Substitutions in a minibinder against Excise

The target is Excise: MQQHTSNEPFLMTLEDFAREAQVSLATARYWRQVGYGPRYARIGRRVMVQREEAREWLRQQFREA

The starting binder is: PSEEKKELLKRTAEQQVKDGVEVMKETGGLEKSTAEEIIEILVDVVEDEVDEDEDLAEIGEEYIEEEGITEDEFRDILKDEVVKALKEVLQ

Folding the sequences together gives this model.
Amino acid sequence: MQQHTSNEPFLMTLEDFAREAQVSLATARYWRQVGYGPRYARIGRRVMVQREEAREWLRQQFREA
Amino acid sequence: PSEEKKELLKRTAEQQVKDGVEVMKETGGLEKSTAEEIIEILVDVVEDEVDEDEDLAEIGEEYIEEEGITEDEFRDILKDEVVKALKEVLQ
Repeated sequence: MQQHTSNEPFLMTLEDFAREAQVSLATARYWRQVGYGPRYARIGRRVMVQREEAREWLRQQFREA
Repeated sequence: PSEEKKELLKRTAEQQVKDGVEVMKETGGLEKSTAEEIIEILVDVVEDEVDEDEDLAEIGEEYIEEEGITEDEFRDILKDEVVKALKEVLQ
């Protein structure tokens, strides 16, 4: 059921990103404030990340480990 | 805003400062940053919570409207709370 039938949203919230990175929201907020992580944008009241950019950034962390 | 609302904002800032300091300890941010940079980071973190939480955002609007202050002046109020909380956490 997962598969290609789901159209993943283009954006994810900062909380979603924190969850995928397995860090607390507090950590993700700190990362945003210091410019660490993928590109963040505020849309309305929510901080969002492009899903593709979040995944690419996470992949790059494994190369640097 | 009412005293209860002011207290809620104050307690929120205190919690965000606690959490932010712990994160900075884990990442080495306390040693990499000046005191002013740490304060600005924490104020920005507090503003994020105030912007995202509907009840807190309403309190911020009440401050601005009832006290006739600018958004920058409201940020200064948050900064004062952050500085107080930071002193308590670092003692």

Every structure and outcome here comes from computational prediction rather than measurement, and real binding may differ.

Q: The first round pairs V23W with T27M in the binder's first helix. V23 rests against target A26, T27 and Y30, and the binder's own T27 also meets Y30. Is the variant predicted to be a stronger binder than the start, or a weaker one?

A: A weaker one, so the start remains our baseline, the design to beat. The variant cannot be placed on the target with confidence. The larger side chains may crowd the surface around target Y30, but neither can be blamed individually.

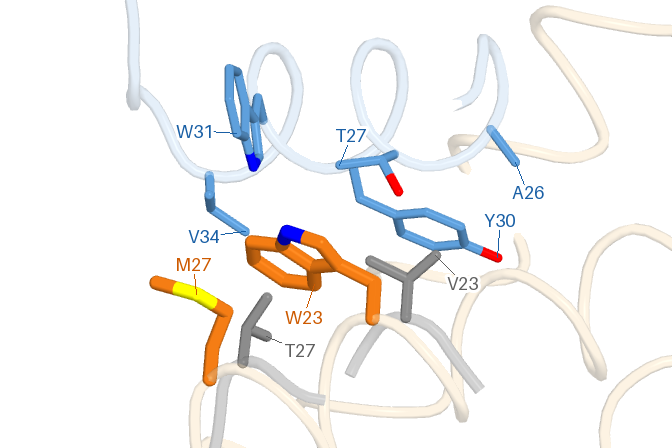
V23W and T27M near target A26, T27 and Y30, with old side chains in gray, new ones in orange and target residues in blue. Throughout, dashed lines are the polar contacts of just the one model drawn; the text counts only contacts that most of the models share.

Q: Binder E52, in the second helix, forms a salt bridge with target R29. Could shortening it with E52D cost some predicted grip?

A: No, the modelled grip stays much as before. Aspartate pairs with target R29 and also R42, suggesting that either acid suits this arginine-rich patch. The baseline keeps E52.

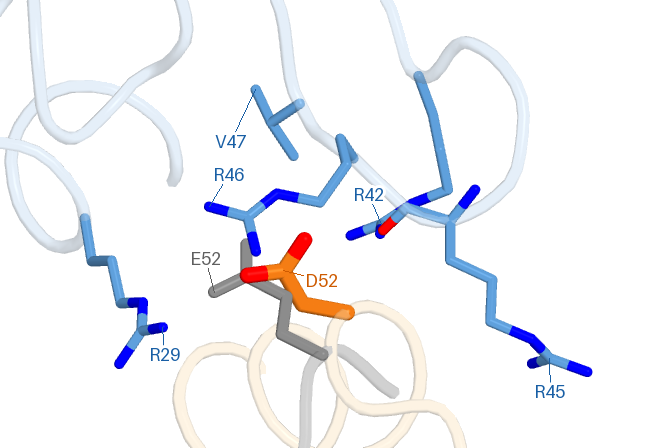
E52D among target R29, R42, R45 and R46.

Q: Next door, binder D51 has a backbone hydrogen bond with target R45. True or false: D51E weakens predicted binding.

A: False; computed binding barely shifts. Glutamate retains the backbone bond and adds a salt bridge to target R42. An exposed charge pair often gains little over contact with water, which may apply here. The substitution is not kept.

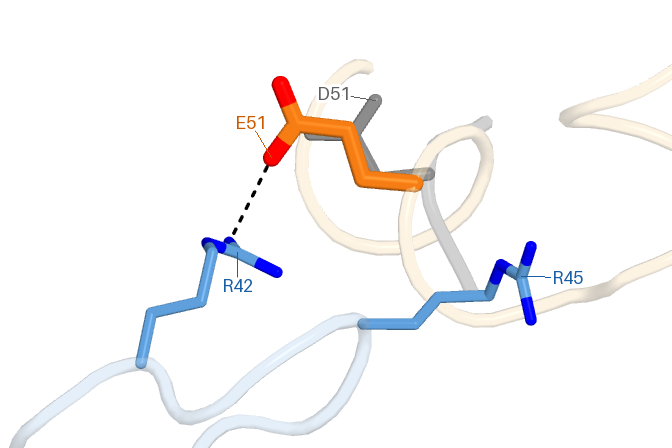
D51E beside target R42 and R45.

Q: Binder S33 lies in a loop and makes no consistent contact with the target. Is predicted binding preserved, improved or reduced following S33F?

A: Improved, and S33F enters the baseline. The phenyl ring settles against target Y30 and V34, probably burying nonpolar surface that a small, polar serine cannot cover.

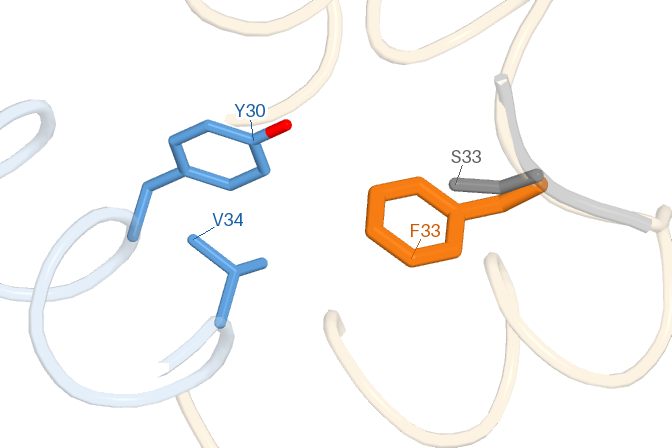
S33F with target Y30 and V34.

Q: In the binder's second helix, D44 touches target Q33 and V45 touches target R29. If we make D44G and V45I, do we lose predicted affinity?

A: No, the predicted gain is large, and both are carried forward. G44 makes a backbone hydrogen bond with target Q33, while I45 spans target R29, Y30 and Q33. Binder I41 now reaches Q33 too, and binder D51 leans on target R42. Removing one side chain while enlarging its neighbour may let the helices fit more closely, though the credit cannot be divided.

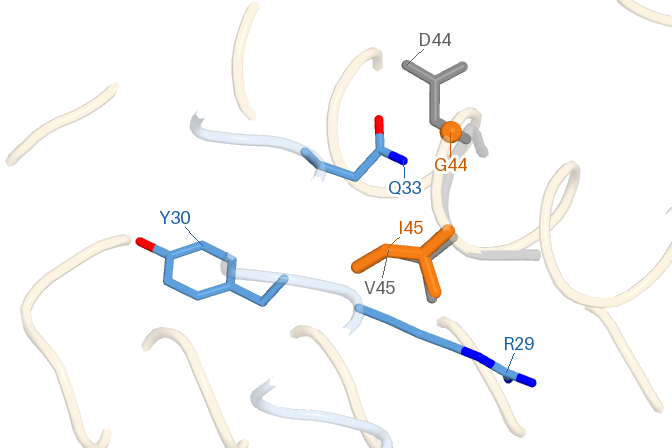
D44G and V45I opposite target R29, Y30 and Q33.

Q: Binder V23 contacts target A26, T27 and Y30, while binder T27 now only grazes Y30. With V23A and T27Q, should we expect a stronger binder than the baseline, or a weaker one?

A: Neither; it is predicted to bind about equally, and the baseline stands. A23 gives up target Y30, but Q27 lies against target T27, Y30 and W31 and hydrogen bonds to W31. Binder D51 also loses its hold on target R42. These gains and losses may cancel.

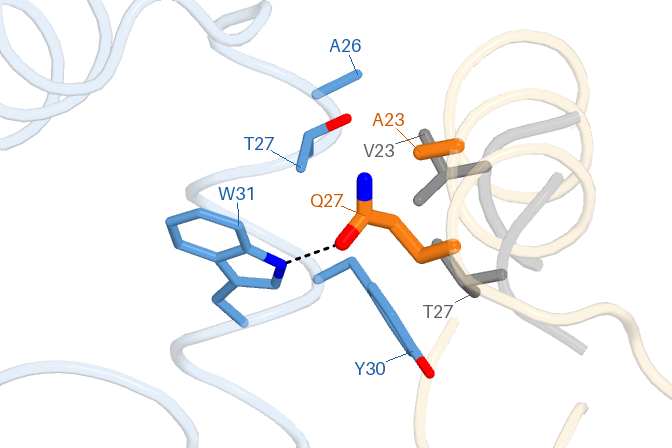
V23A and T27Q near target A26, T27, Y30 and W31.

Q: Binder M24, in the first helix, sits against target Y30, and A57, in the third, just brushes target R45. Could M24Y with A57E loosen the modelled grip?

A: Yes, severely, and both are discarded. Y24 still meets target Y30, and E57 gains a salt bridge with R45, so the contacts do not explain the loss.

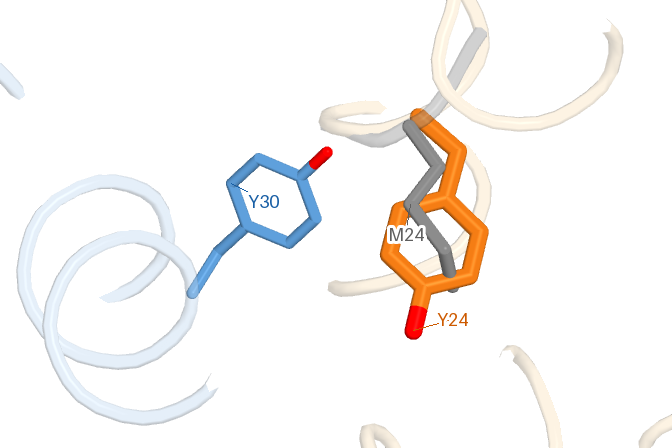
M24Y beside target Y30.

Q: Binder I45 covers target R29, Y30 and Q33, and E49, a helical turn away, lies along R29 and pairs with its charge. True or false: I45D with E49N makes a weaker binder in the prediction.

A: True, far weaker, and the baseline is unchanged. No reliable bound arrangement emerges. Placing a charge where isoleucine fits against the target is plausibly costly, but E49N may contribute too.

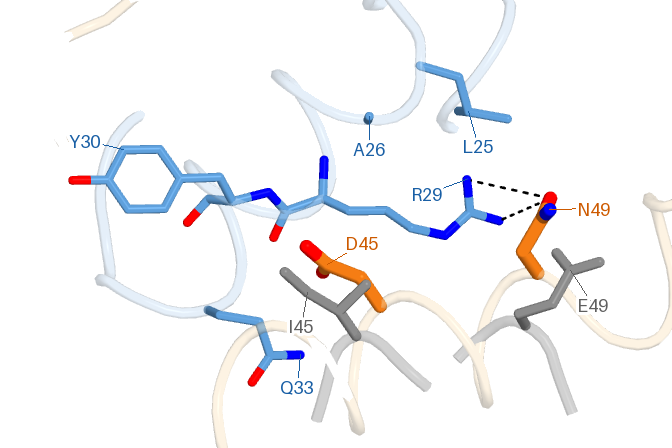
I45D and E49N with target R29, Y30 and Q33.

Q: Binder V23 meets target A26, T27 and Y30, while I41, in the second helix, meets target Y30, Q33 and V34. Is computed binding preserved, improved or reduced following V23Q and I41L?

A: Greatly reduced, so neither is kept. Q23 hydrogen bonds to target T27 but leaves A26. Binder L41 and F33 both lose target Y30, although binder T27 gains a hydrogen bond to it. The new polar contacts seem a poor exchange for the nonpolar fit.

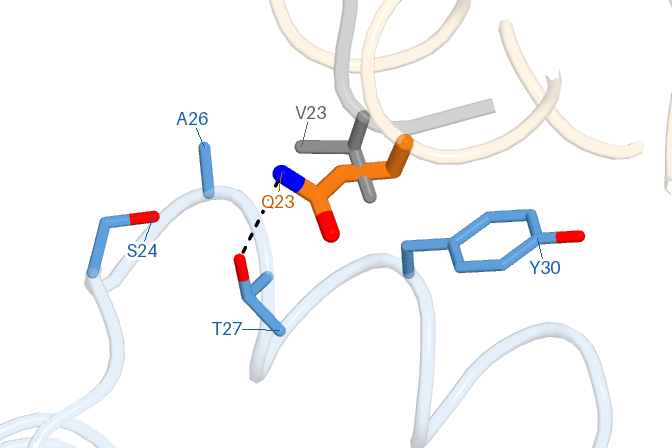
V23Q near target A26, T27 and Y30.

Q: Binder F33 touches target Y30 and V34. Binder D51 has a salt bridge to target R42 and a backbone hydrogen bond with R45. If we make F33W and D51A, does predicted affinity fall?

A: No, it rises, and both join the baseline. W33 stays against target V34 and hydrogen bonds to Y30, something a phenylalanine side chain cannot do. A51 loses R42 but retains the backbone bond. Tryptophan's mix of broad ring and hydrogen bond donor is a plausible reason, though this round does not isolate it.

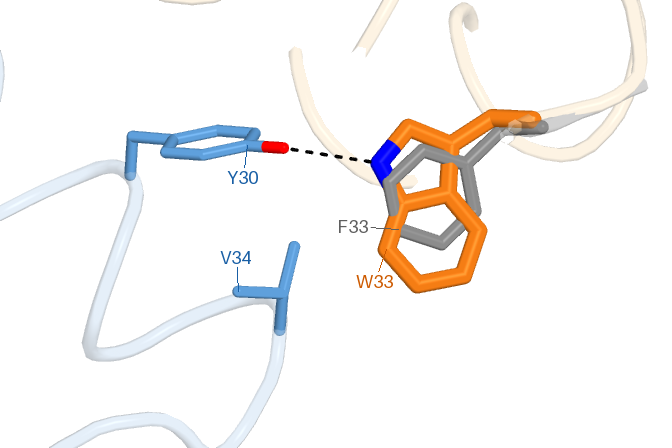
F33W beside target Y30 and V34.

Q: Binder A51 holds target R45 through a backbone hydrogen bond. Which better describes the A51Y variant as modelled: stronger than the baseline, or weaker?

A: Neither; it is roughly equivalent, and alanine stays. Tyrosine rests on target R42 while the backbone bond disappears, apparently an even trade.

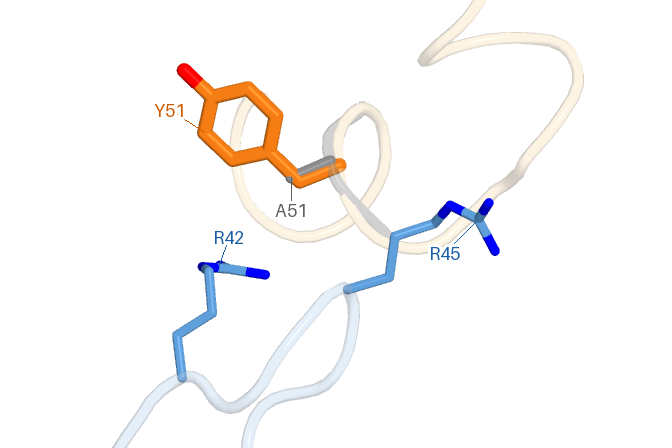
A51Y with target R42 and R45.

Q: Binder I41 nestles among target Y30, Q33 and V34. Could I41T alone cost the binder some of its predicted grip?

A: Yes, a great deal, so I41 remains. Threonine no longer reaches target V34, and binder W33 loses its hydrogen bond to Y30. Although branched like isoleucine, threonine is smaller and more polar, and probably fills this space poorly.

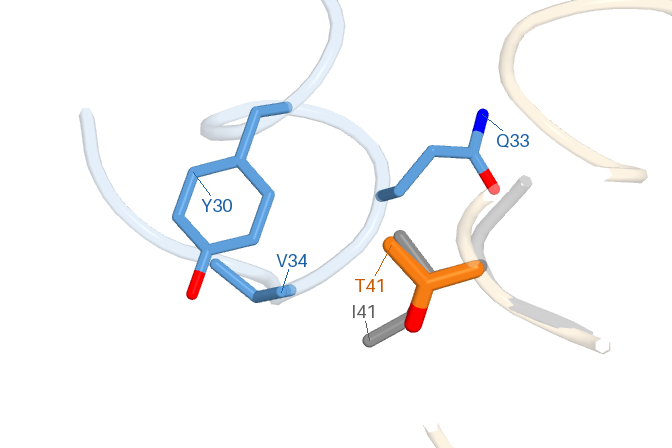
I41T among target Y30, Q33 and V34.

Q: Now I41T, at that same site, comes with D48G. Binder D48, also in the second helix, forms salt bridges with target R32 and R42 and a hydrogen bond with Q33. True or false: the pair weakens predicted binding.

A: True, sharply, and the pair is dropped. T41 retains only target Y30, and G48 scarcely reaches R42. Binder W33 and G44 lose their hydrogen bonds, and E52 its salt bridge. Since I41T is already very damaging alone, the cost of removing D48 remains uncertain.

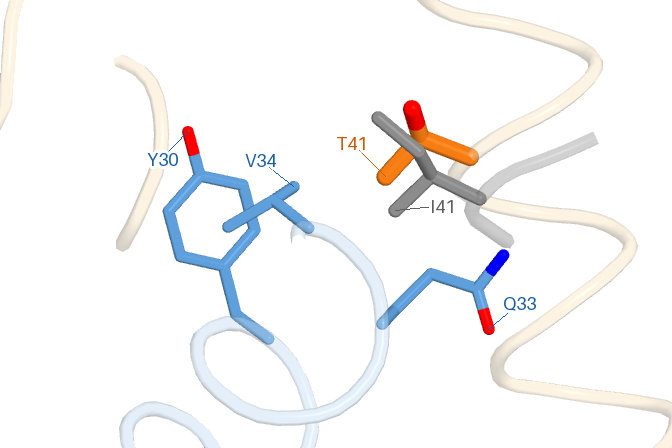
I41T, from the variant that also carries D48G, with target Y30, Q33 and V34.

Q: Binder V23 still lies against target A26, T27 and Y30. Is modelled binding preserved, improved or reduced following V23S?

A: Reduced, and valine stays. Serine hydrogen bonds to target T27, including its backbone, and still touches Y30, but loses A26. Glutamine also loses A26, whereas alanine keeps it in a tolerated pair, which suggests that nonpolar contact matters more here than hydrogen bonding.

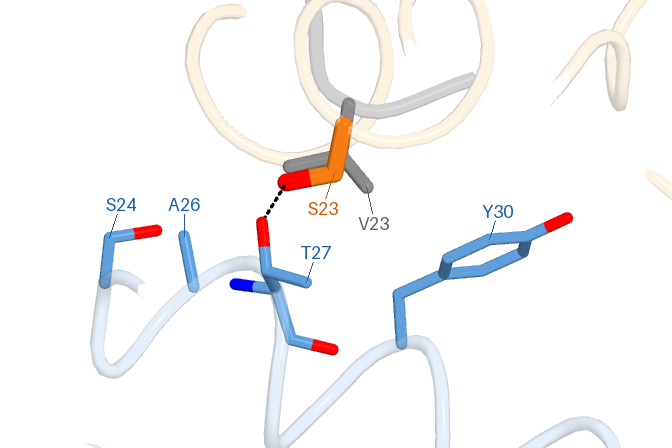
V23S near target A26, T27 and Y30.

Q: Binder E54, in the third helix, makes only glancing contact with target R45. If we make E54D, do we lose computed affinity?

A: No, it holds about level. Aspartate forms a salt bridge with target R45, and binder E52 gains a hydrogen bond to the backbone of target V47. Again an added charge pair brings no clear benefit, perhaps because water competes for it. The baseline keeps E54.

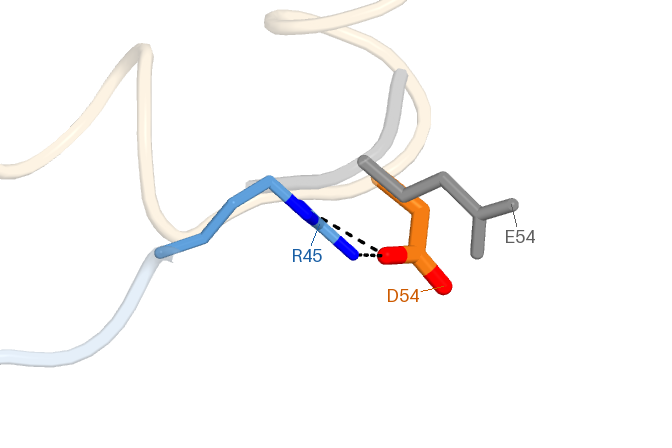
E54D beside target R45.

Q: Binder E49 runs alongside target R29 and forms a salt bridge with it. Is the E49V variant predicted to be a stronger binder than the baseline, or a weaker one?

A: A stronger one, and E49V is adopted. Valine stays against target R29, although the salt bridge goes, as does binder Q16's hydrogen bond to that arginine. The contacts alone do not explain the gain. Possibly a compact nonpolar group suits the hydrocarbon stem of R29 while binder E52 satisfies its charge.

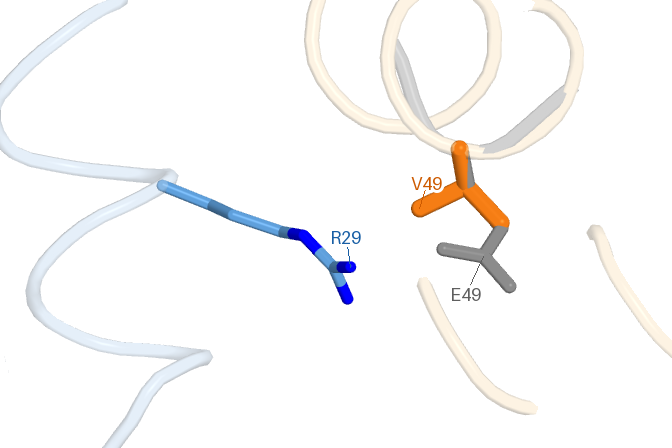
E49V with target R29.

Q: Binder D19, in the first helix, skims target A26, and binder I41 contacts target Y30, Q33 and V34. Could D19E with I41F cost some grip in the prediction?

A: Yes, the predicted grip loosens greatly, and neither is retained. E19 remains marginal, while F41 loses target V34. Around target Y30, binder M24 and I45 lose contact, binder T27 gains it, and W33 touches the residue without its hydrogen bond. The bulky ring probably disturbs this cluster, though D19E is not tested separately.

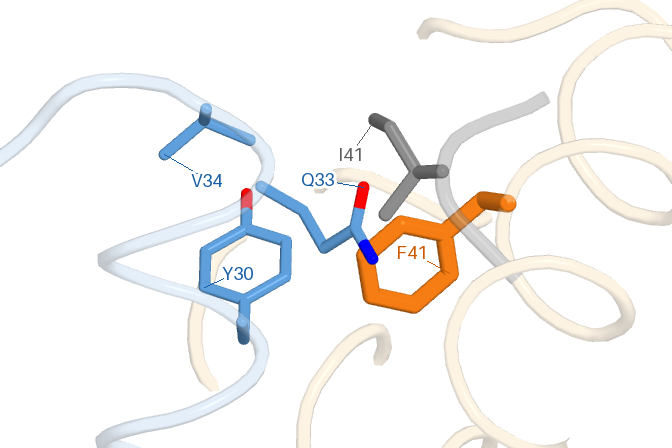
I41F among target Y30, Q33 and V34.

Q: Binder A51 has its backbone hydrogen bond with target R45, and binder E54 now rests against that arginine. True or false: A51S with E54M weakens modelled binding.

A: False; the prediction hardly moves, and the baseline stands. S51 hydrogen bonds to target R42 and the backbone of R45, while M54 finds no lasting contact. Both positions appear tolerant.

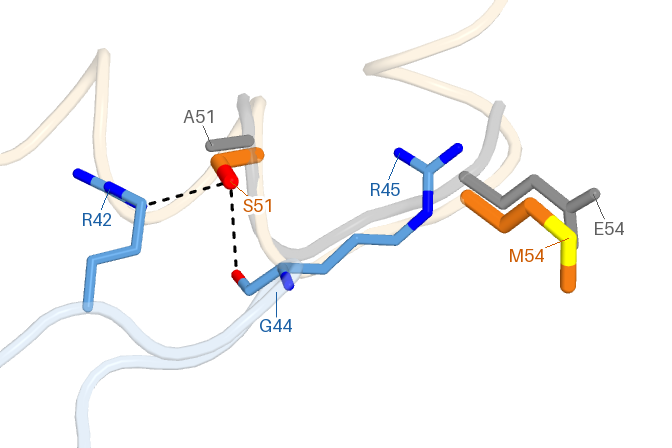
A51S and E54M near target R42, G44 and R45.

Q: Binder V49 touches target R29, and binder E52 pairs with its charge. Is predicted binding preserved, improved or reduced following V49Y and E52I?

A: Reduced by a wide margin, so both are rejected. Y49 still meets target R29 and binder Q16 regains its hydrogen bond there, but I52 loses the salt bridge and only brushes target R45 and R46. Leaving R29 without an acidic partner may be the problem, as may tyrosine's bulk.

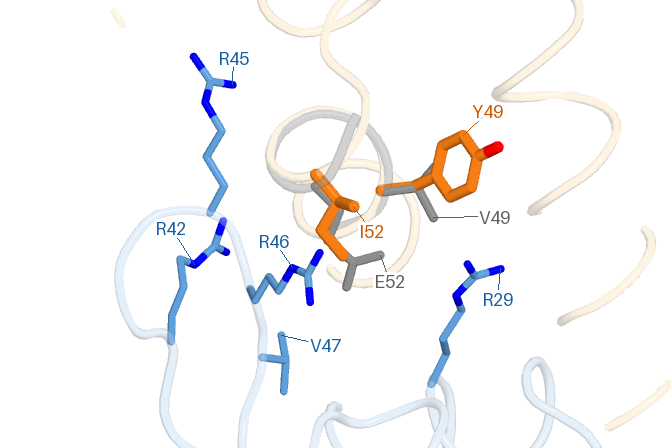
V49Y and E52I with target R29, R45 and R46.

The best design overall carries S33W, D44G, V45I, E49V and D51A. It is predicted to bind far better than the start, with a confidently modelled interface.

Its sequence is: PSEEKKELLKRTAEQQVKDGVEVMKETGGLEKWTAEEIIEILVGIVEDVVAEDEDLAEIGEEYIEEEGITEDEFRDILKDEVVKALKEVLQ

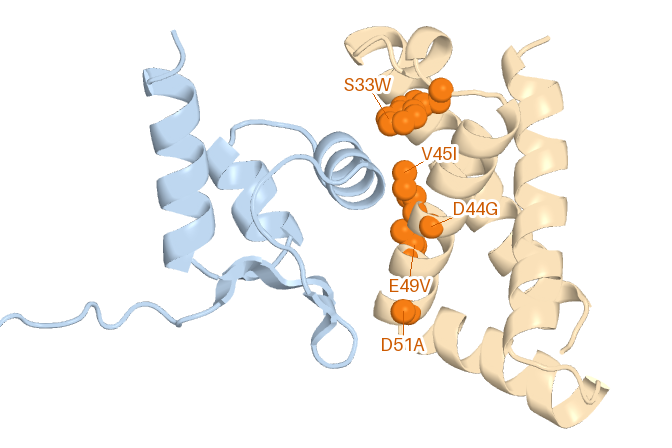
The whole final complex, with the target in pale blue, the binder in pale orange and side chains that differ from the start as orange spheres.

The predictions favor a close, mostly nonpolar fit around target Y30 and its helical neighbours A26, T27, Q33 and V34. On the binder, that means a small nonpolar residue such as valine at 23, methionine retained at 24, an aromatic ring at 33, and isoleucine at 41 and 45. Glycine at 44 is favored together with I45, and tryptophan at 33 together with A51.

Toward the target's arginines, the predictions favor selective use of charge. Binder position 49 does better with valine than with glutamate, while either acid at 52 can pair with target R29. Binder D48 engages target R32, Q33 and R42 and seems worth keeping, though it is never changed alone. Binder positions 51 and 54 accept varied side chains, and extra salt bridges there add little.

The clearest things to avoid in the binder are threonine at 41 and serine at 23, each of which lowers predicted binding by itself. Paired substitutions also caution, less directly, against bulky rings at 23, 24, 41 and 49, glutamine at 23, leucine at 41, a charge at 45 and loss of the acid at 52.